Changing a nanobody's interface with a DUF3786 protein

The target is a DUF3786 domain-containing protein from the TACK group of archaea, possibly just one domain of it. Its sequence is: MEARSTLRPSDLIDIRGFEGGQAHHRFLVESLKQRLPVIKHLSRDDAARVAEALGGELVDFKIDEATEWALKVSPFKGFYIYFVLQRYSPEFEDRLLAFYNKEAPELGVPAEDASDFTVLYANAIIYAARRTLNRELPRLSRYL

The binder, a nanobody, starts as: EVQLVESGGGLVQAGGSLRLSCVASGITYDLVDMAWYRQPPGNERDWVATIDPVSTFYADSVKGRFTVSRDNAKNTLYLQMNSLEPEDTATYYCWDFENLIWGQGTLVTVSS

Structure prediction before any mutation:
């Protein structure tokens, strides 16, 4: 059956689903939070254009009703990272989260490498946004 | 316009070493988030190694044998390949995450 599969929360894991991943969870939360001031400016349409530039796509996935978009990328065959933006502002702080296909630990990728790819692709989202969107975005550092 | 040009490929015996270079032109910034990929004959591109400002990391198949580095004064990314195996035979490409560009590739052939 080659019908398009629906992505459910049970199909995904976060970094803690990798062997040793608990040690990287706080780092990833903080790293994504540091990038949120730029990434939160991406509308659903913006995110779709950014995803295309990265060879990825938006997917139909929601954590909750605040989920604005879910952006899928693949650093290499069989390993997928899902960046999910939850829009709570102005009442509460927005959130940027990362999930992975639940099969990813079977690829043998260490949690450290998965964590590093996640930060790298969060950077790549920002780079792609600056190249493809016709507006100024906040700067985070000399590199972002 | 940013361009990436790889060089240093060639024919080498198993167990040998090569150093690949990727020279960036048309840039006004430091090389930051860069990677090496390779495409074996008849196969898709596979990831090899990545460098960012704070770390380097490698595919399992090359860990301990390959080292990625850079010299921003020369706008150059390097891949030092030691203990080469026939399975390392591929066209090697550099990738710039910021500009979303590939180089043209350099062929490495490892003979047994």

The site on the target is mostly helical. It runs from acidic Asp113 and Asp116, across Phe117, Leu120, Tyr121, Tyr127 and Ala128, to basic Arg131, with loops contributing Phe76, Arg142 and Tyr143. All structures and binding outcomes here are computer predictions, not laboratory measurements.

Each variant changes the nanobody and is compared with the parent sequence, the best design up to that point. Numbering is sequential along each chain and follows no antibody scheme.

Putting glutamate in place of Thr50, in CDR2, is predicted to loosen the nanobody's grip greatly. Threonine rests against the target's Leu120, whereas the variant has no reliable binding pose. A charge is probably costly to bury beside this hydrophobic side chain, and threonine stays.

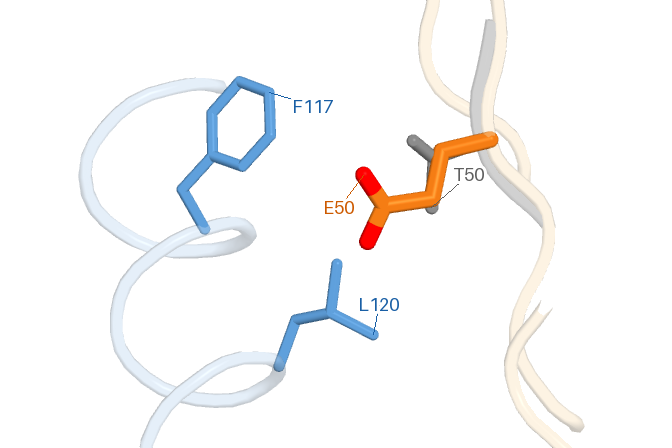
Glutamate (orange) in place of Thr50 (gray), laid onto the parent's pose, with the target's Phe117 and Leu120 in blue. Throughout, dashed lines are the polar contacts of just the one model drawn; the text goes by what most predictions agree on, which may be fewer bonds.

Introduce methionine in place of Phe57, also in CDR2, and the result is a large improvement in predicted binding. Phenylalanine lies against the target's Asp116 and Phe117. Methionine keeps both contacts and reaches Asp113, although the binder's Thr50 loses touch with Leu120. A flexible chain may fit this surface better than a rigid ring. This variant becomes the parent sequence.

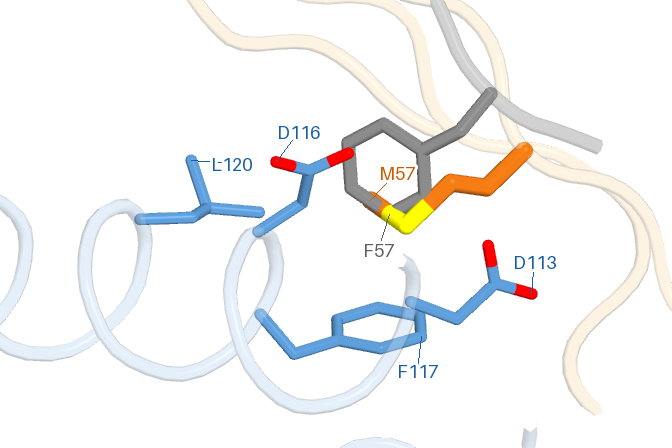
Methionine in place of Phe57, with the target's Asp113, Asp116, Phe117 and Leu120.

For the variant with asparagine in place of Asp33, leucine in place of Met57, valine in place of Glu98 and glutamate in place of Asn99, predicted binding deteriorates sharply. In the parent, Asp33 in CDR1 hydrogen-bonds to the target's Tyr127, while in CDR3 Glu98 leans on that ring and Asn99 bonds to Arg131. No dependable pose emerges to show which change is responsible, and none is kept.

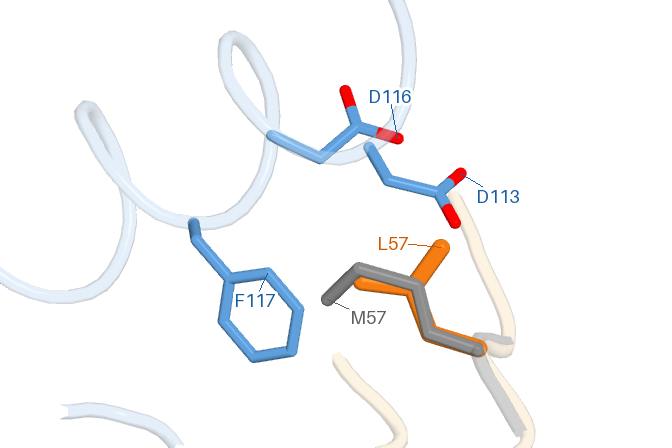
Leucine in place of Met57, with the target's Asp113, Asp116 and Phe117.

In the model, aspartate in place of Tyr29 appears to leave the nanobody better at binding. This CDR1 tyrosine has no consistent contact with the target. Aspartate forms a salt bridge with the target's Arg142 and touches Tyr143, so the gain plausibly comes from engaging that loop. The change is carried forward.

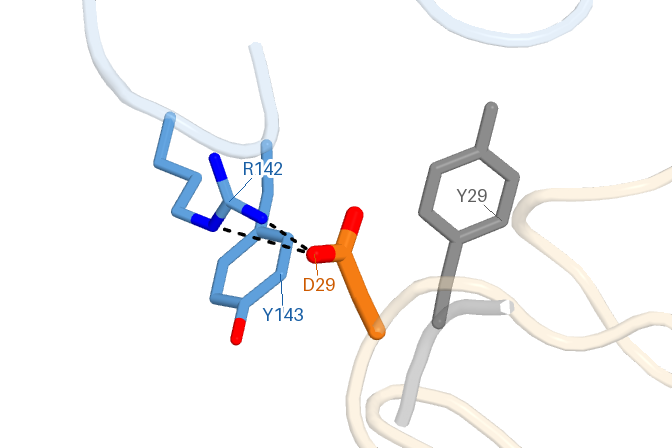
Aspartate in place of Tyr29, with the target's Arg142 and Tyr143.

Carrying leucine in place of Phe97, in CDR3, the modelled complex appears far less stable than the parent's. Phenylalanine spans the target's Leu120, Tyr121 and Tyr127. Leucine keeps Leu120 and meets Ala124 but reaches neither tyrosine, and the binder's Asp29 loses its salt bridge. The broad aromatic ring seems necessary to cover this patch, and it is retained.

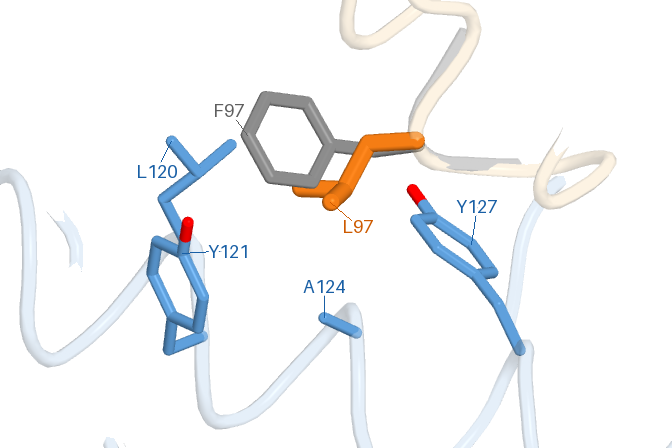
Leucine in place of Phe97, with the target's Leu120, Tyr121, Ala124 and Tyr127.

Combining leucine in place of Met57 with isoleucine in place of Glu98 tightens the predicted grip. Leucine covers the target's Asp113, Asp116 and Phe117, of which methionine by now touches only the last two. Isoleucine keeps glutamate's contact with Tyr127 and adds Tyr143. Either could supply the gain, and both enter the parent sequence. Leucine at 57 is therefore unlikely to explain the earlier four-change loss alone.

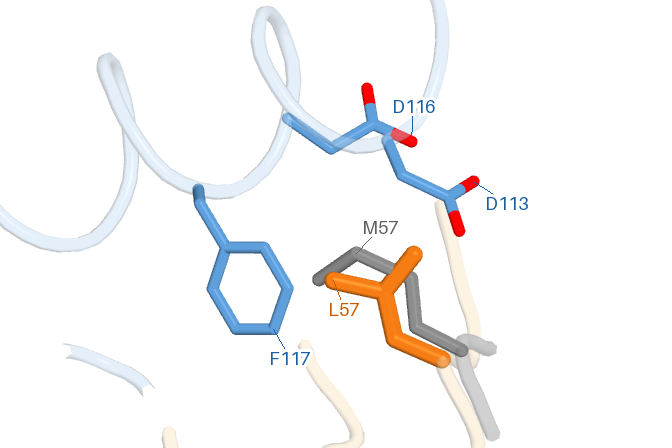
Leucine in place of Met57, with the target's Asp113, Asp116 and Phe117.

Introduce valine in place of Leu100, in CDR3, and a steep decline in predicted binding follows. Leucine nestles against the target's Ala128 and Arg131, while the valine variant finds no convincing pose. Valine is also hydrophobic, but it is shorter and branches next to the backbone, so it probably cannot fill the same space. Leucine stays.

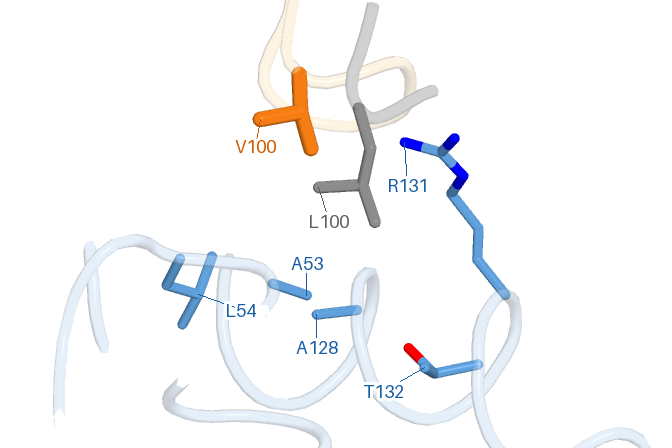
Valine in place of Leu100, with the target's Ala53, Leu54, Ala128, Arg131 and Thr132.

For the variant with arginine in place of Ile98, predicted binding persists about unchanged. Arginine still lies on the target's Tyr127 but gives up Tyr143, which instead gains a hydrogen bond from the binder's Asp30. The two effects may cancel, and the parent keeps isoleucine.

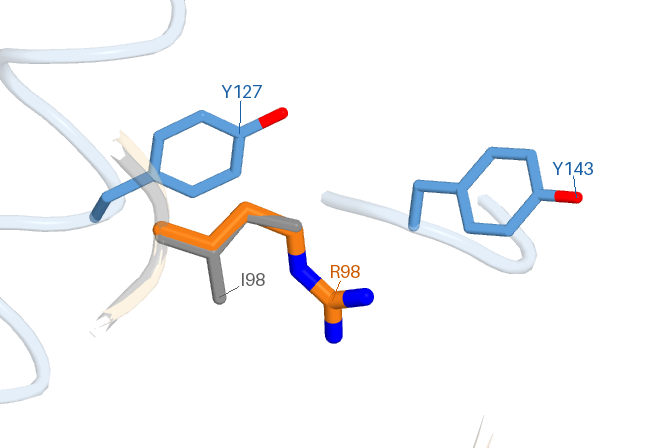
Arginine in place of Ile98, with the target's Tyr127 and Tyr143.

In the model, serine in place of Asp52, glycine in place of Pro53, isoleucine in place of Ser55 and arginine in place of Ile98 together appear to make a better binder. Positions 52 and 53 start without stable contacts; serine now grazes the target's Leu120, and glycine adds none. Isoleucine settles against Asp116, which Ser55 only brushed. Arginine touches both Tyr127 and Tyr143, and the binder's Asp30 again bonds to Tyr143. Since arginine alone made little difference, the three CDR2 changes probably contribute, though their shares cannot be separated. All four are carried forward.

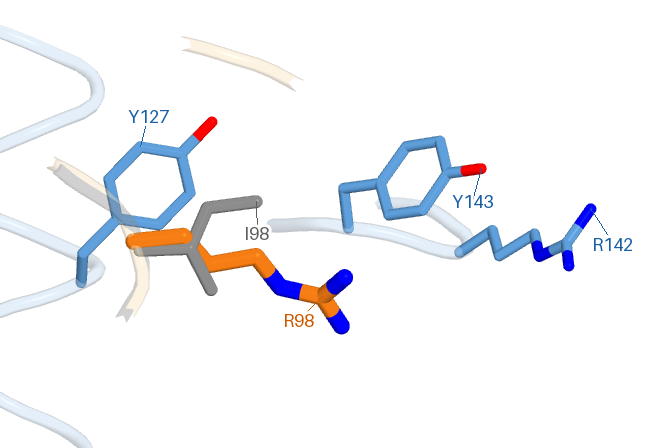
Arginine in place of Ile98, with the target's Tyr127, Arg142 and Tyr143.

Carrying valine in place of Asp30, tyrosine in place of Val32, proline in place of Phe97 and tryptophan in place of Leu100, the complex is predicted to be much less stable. The original CDR1 pair engages the target's Tyr143, and the CDR3 pair covers the helical face from Leu120 to Arg131. The variant has no trustworthy pose and is dropped. Losing the ring at 97 is one plausible cause, and the bulkier side chains at 32 and 100 may also crowd the interface.

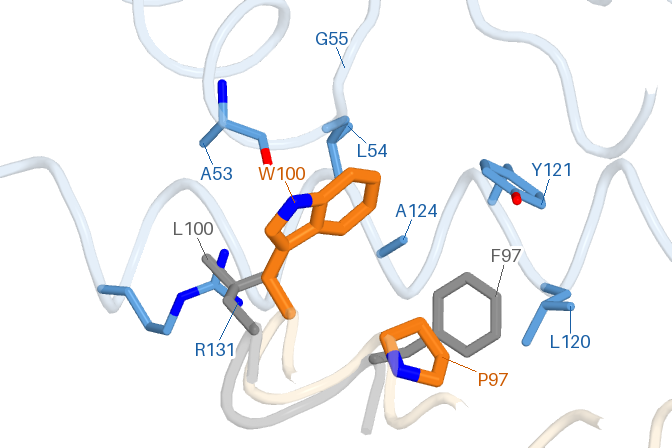
Tryptophan in place of Leu100 and proline in place of Phe97, with target residues including Leu54, Leu120, Tyr121 and Arg131.

Putting leucine in place of both Asp30 and Asp33 greatly loosens the predicted grip. The aspartates hydrogen-bond to the target's Tyr143 and Tyr127 respectively, which leucine's side chain cannot do. Leu30 has no lasting contact, although Leu33 lies against Leu120, Ala124 and Tyr127. The binder's Phe97 also slips off Leu120 and Tyr127, and its Asn99 loses a bond to Arg131. Hydrophobic packing apparently cannot replace this polar pair, so both aspartates stay.

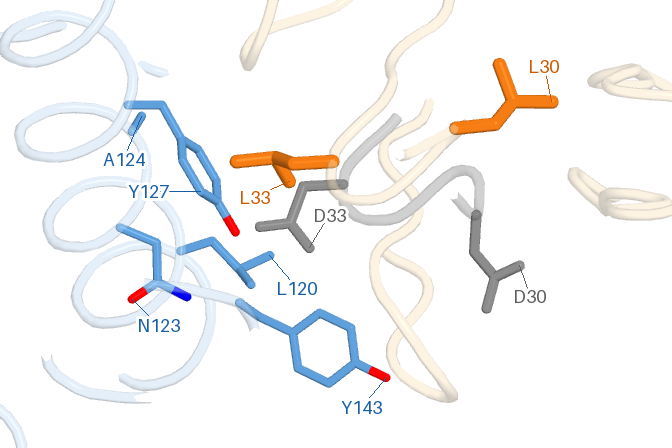
Leucine in place of Asp33 and Asp30, with the target's Leu120, Asn123, Ala124, Tyr127 and Tyr143.

Introduce tyrosine in place of Asp33, leucine in place of Phe97, glutamate in place of Arg98 and valine in place of Leu100, and predicted binding falls a long way. All four positions leave the helical face as the nanobody docks differently. Tyr33 meets the target's Tyr88, Phe92 and Arg95, and Glu98 forms a salt bridge with that arginine. Leu97 touches the target's Ile63, and Val100 its Ile13 and Phe99. The changes at 97 and 100 were each damaging alone, so the original pose has probably lost its support. The variant is set aside.

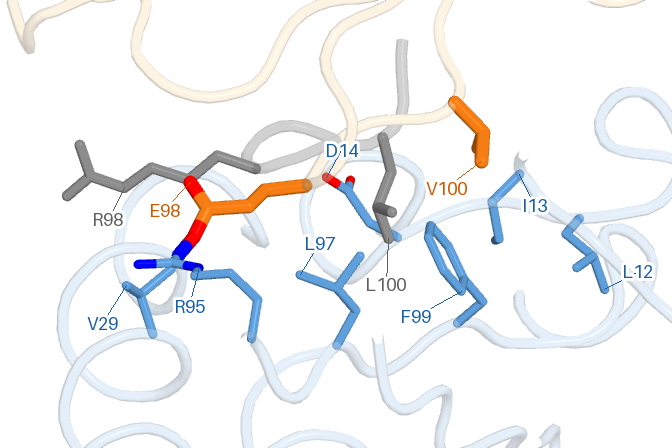
Valine in place of Leu100 and glutamate in place of Arg98, with the parent laid onto the variant's pose and target residues including Ile13, Arg95 and Phe99.

For the variant with glutamate in place of Asp33, tyrosine in place of Ile55, lysine in place of Leu57 and lysine in place of Arg98, predicted binding deteriorates. Glu33 keeps the bond to the target's Tyr127 and adds one to Asn123, but no longer packs against the tyrosine. Tyr55 adds a bond to the backbone of Asp116, and Lys57 adds salt bridges to Asp113 and Asp116. However, the binder's positions 30, 32 and 98 all lose Tyr143. The new polar contacts seem not to repay that loss, and the parent stands.

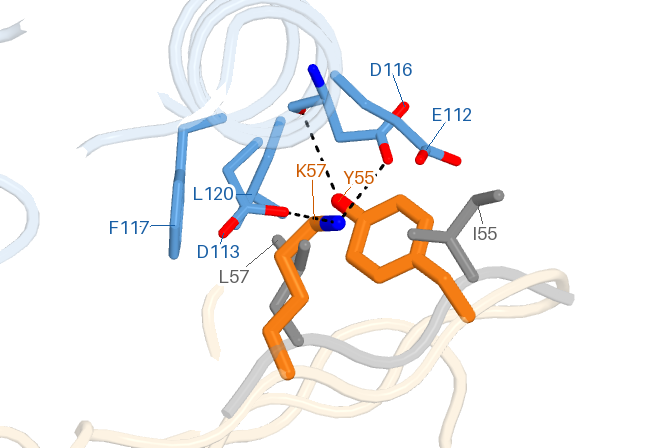
Lysine in place of Leu57 and tyrosine in place of Ile55, with the target's Glu112, Asp113, Asp116, Phe117 and Leu120.

In the model, asparagine in place of Asp29 appears to leave binding no better or worse. In the present parent, aspartate only skims the target's Arg142 and Tyr143, and asparagine makes no regular contact. The earlier salt bridge thus seems dispensable by this stage, although aspartate is kept.

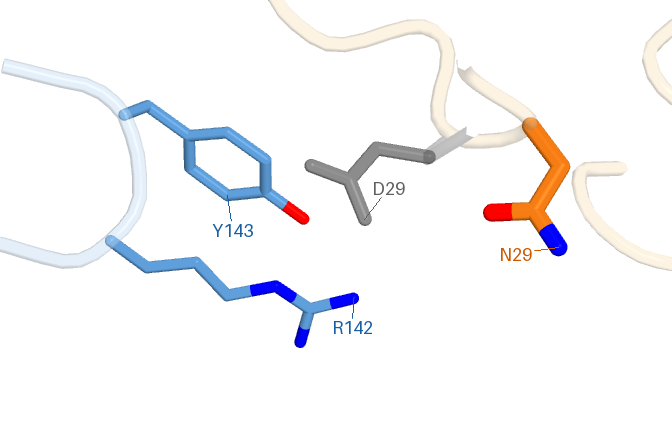
Asparagine in place of Asp29, with the target's Arg142 and Tyr143.

Carrying glutamine in place of Asn99, the modelled complex appears about as stable as the parent's. Asparagine bonds to the target's Arg131 through both backbone and side chain, while glutamine retains only the side-chain bond. Either amide seems adequate, and asparagine remains.

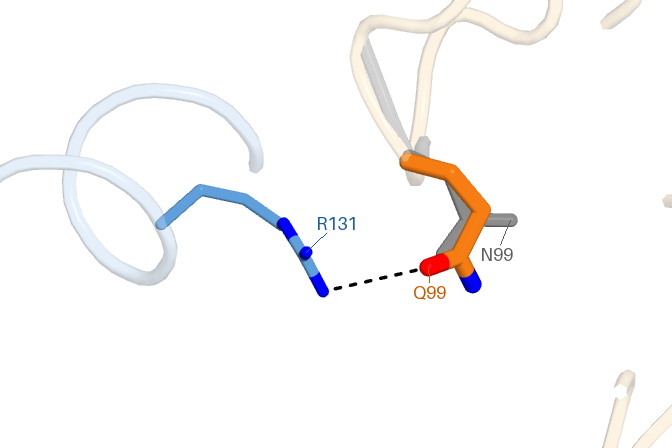
Glutamine in place of Asn99, with the target's Arg131.

Combining histidine in place of Ile55, tyrosine in place of both Leu57 and Phe97, and glutamate in place of Asn99 loosens the predicted grip. Tyr57 gains a hydrogen bond to the target's Asp116, and Glu99 a salt bridge to Arg131. Yet His55 comes away from Asp116, the binder's Tyr97 and Asp33 both lose Tyr127, and its Asp30 loses Tyr143. Weaker engagement of the two target tyrosines may outweigh the gains, and none of the changes is adopted.

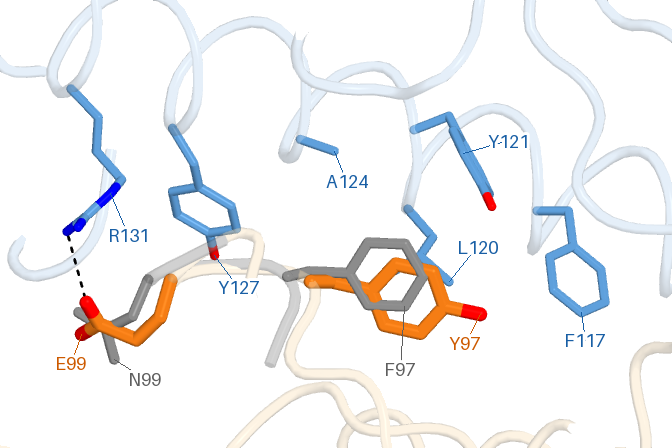
Tyrosine in place of Phe97 and glutamate in place of Asn99, with target residues including Leu120, Tyr121, Tyr127 and Arg131.

Introduce isoleucine in place of Arg98, and there is no clear shift in predicted binding. Both side chains lie against the target's Tyr127 and Tyr143, and the backbone of Ile98 adds a bond to Arg131. This suggests that packing matters more here than positive charge. Arginine stays.

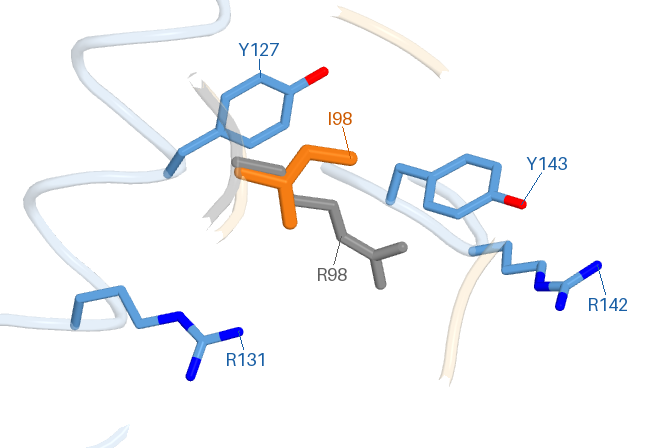
Isoleucine in place of Arg98, with the target's Tyr127, Arg131, Arg142 and Tyr143.

For the variant with alanine in place of Val32 and phenylalanine in place of Leu100, predicted binding worsens. Alanine still touches the target's Tyr143. Phenylalanine keeps Ala128 and Arg131 and extends to Ala53, Leu54 and Tyr127, but the binder's Asn99 loses a bond to Arg131. The ring may disturb its neighbor, or alanine may pack less well; the contacts do not settle which. Neither change is kept.

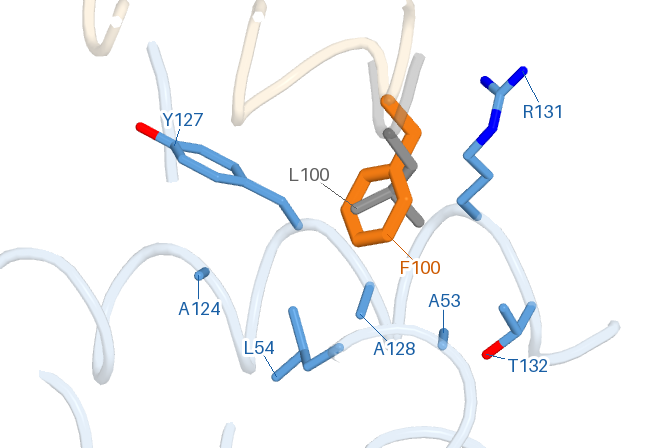
Phenylalanine in place of Leu100, with target residues including Ala53, Leu54, Tyr127, Ala128 and Arg131.

The best design overall carries Asp29, Ser52, Gly53, Ile55, Leu57 and Arg98. It has a confidently modelled interface and is predicted to bind far better than the starting nanobody. Its sequence is: EVQLVESGGGLVQAGGSLRLSCVASGITDDLVDMAWYRQPPGNERDWVATISGVITLYADSVKGRFTVSRDNAKNTLYLQMNSLEPEDTATYYCWDFRNLIWGQGTLVTVSS

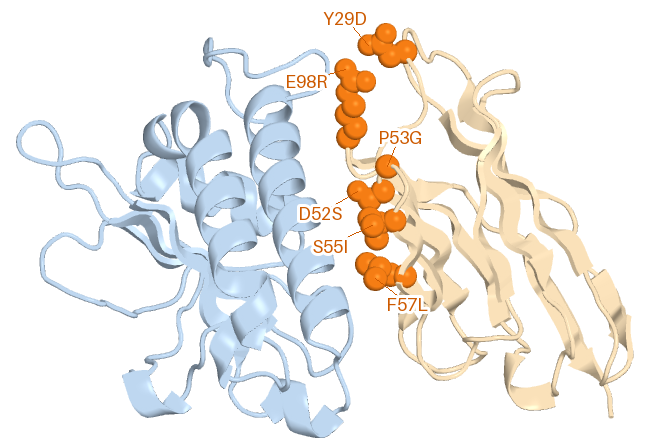
The whole final complex, with the target in pale blue, the nanobody in pale orange and side chains that differ from the start as orange spheres.

Against this target, the predictions favor a closely fitted hydrophobic center in CDR3: phenylalanine at 97 across the target's Leu120, Tyr121 and Tyr127, and leucine at 100 against Ala128 and Arg131. Position 98 accepts isoleucine or arginine beside the target's Tyr127 and Tyr143, and position 99 accepts either amide to bond with Arg131. In CDR1, they favor aspartates at 30 and 33 bonding to those same tyrosines, with Val32 against Tyr143. Toward the acidic end of the site, the framework's Trp47 rests on the target's Phe76 and Phe117, and the preferred CDR2 is aliphatic, with methionine or leucine at 57 and, in the best combination, isoleucine at 55.

The predictions argue against glutamate at 50, a smaller side chain at 97 or 100, and replacing both CDR1 aspartates with leucine. They also disfavor combinations that gain salt bridges at the edges of the site while giving up contact with the target's Tyr127 or Tyr143.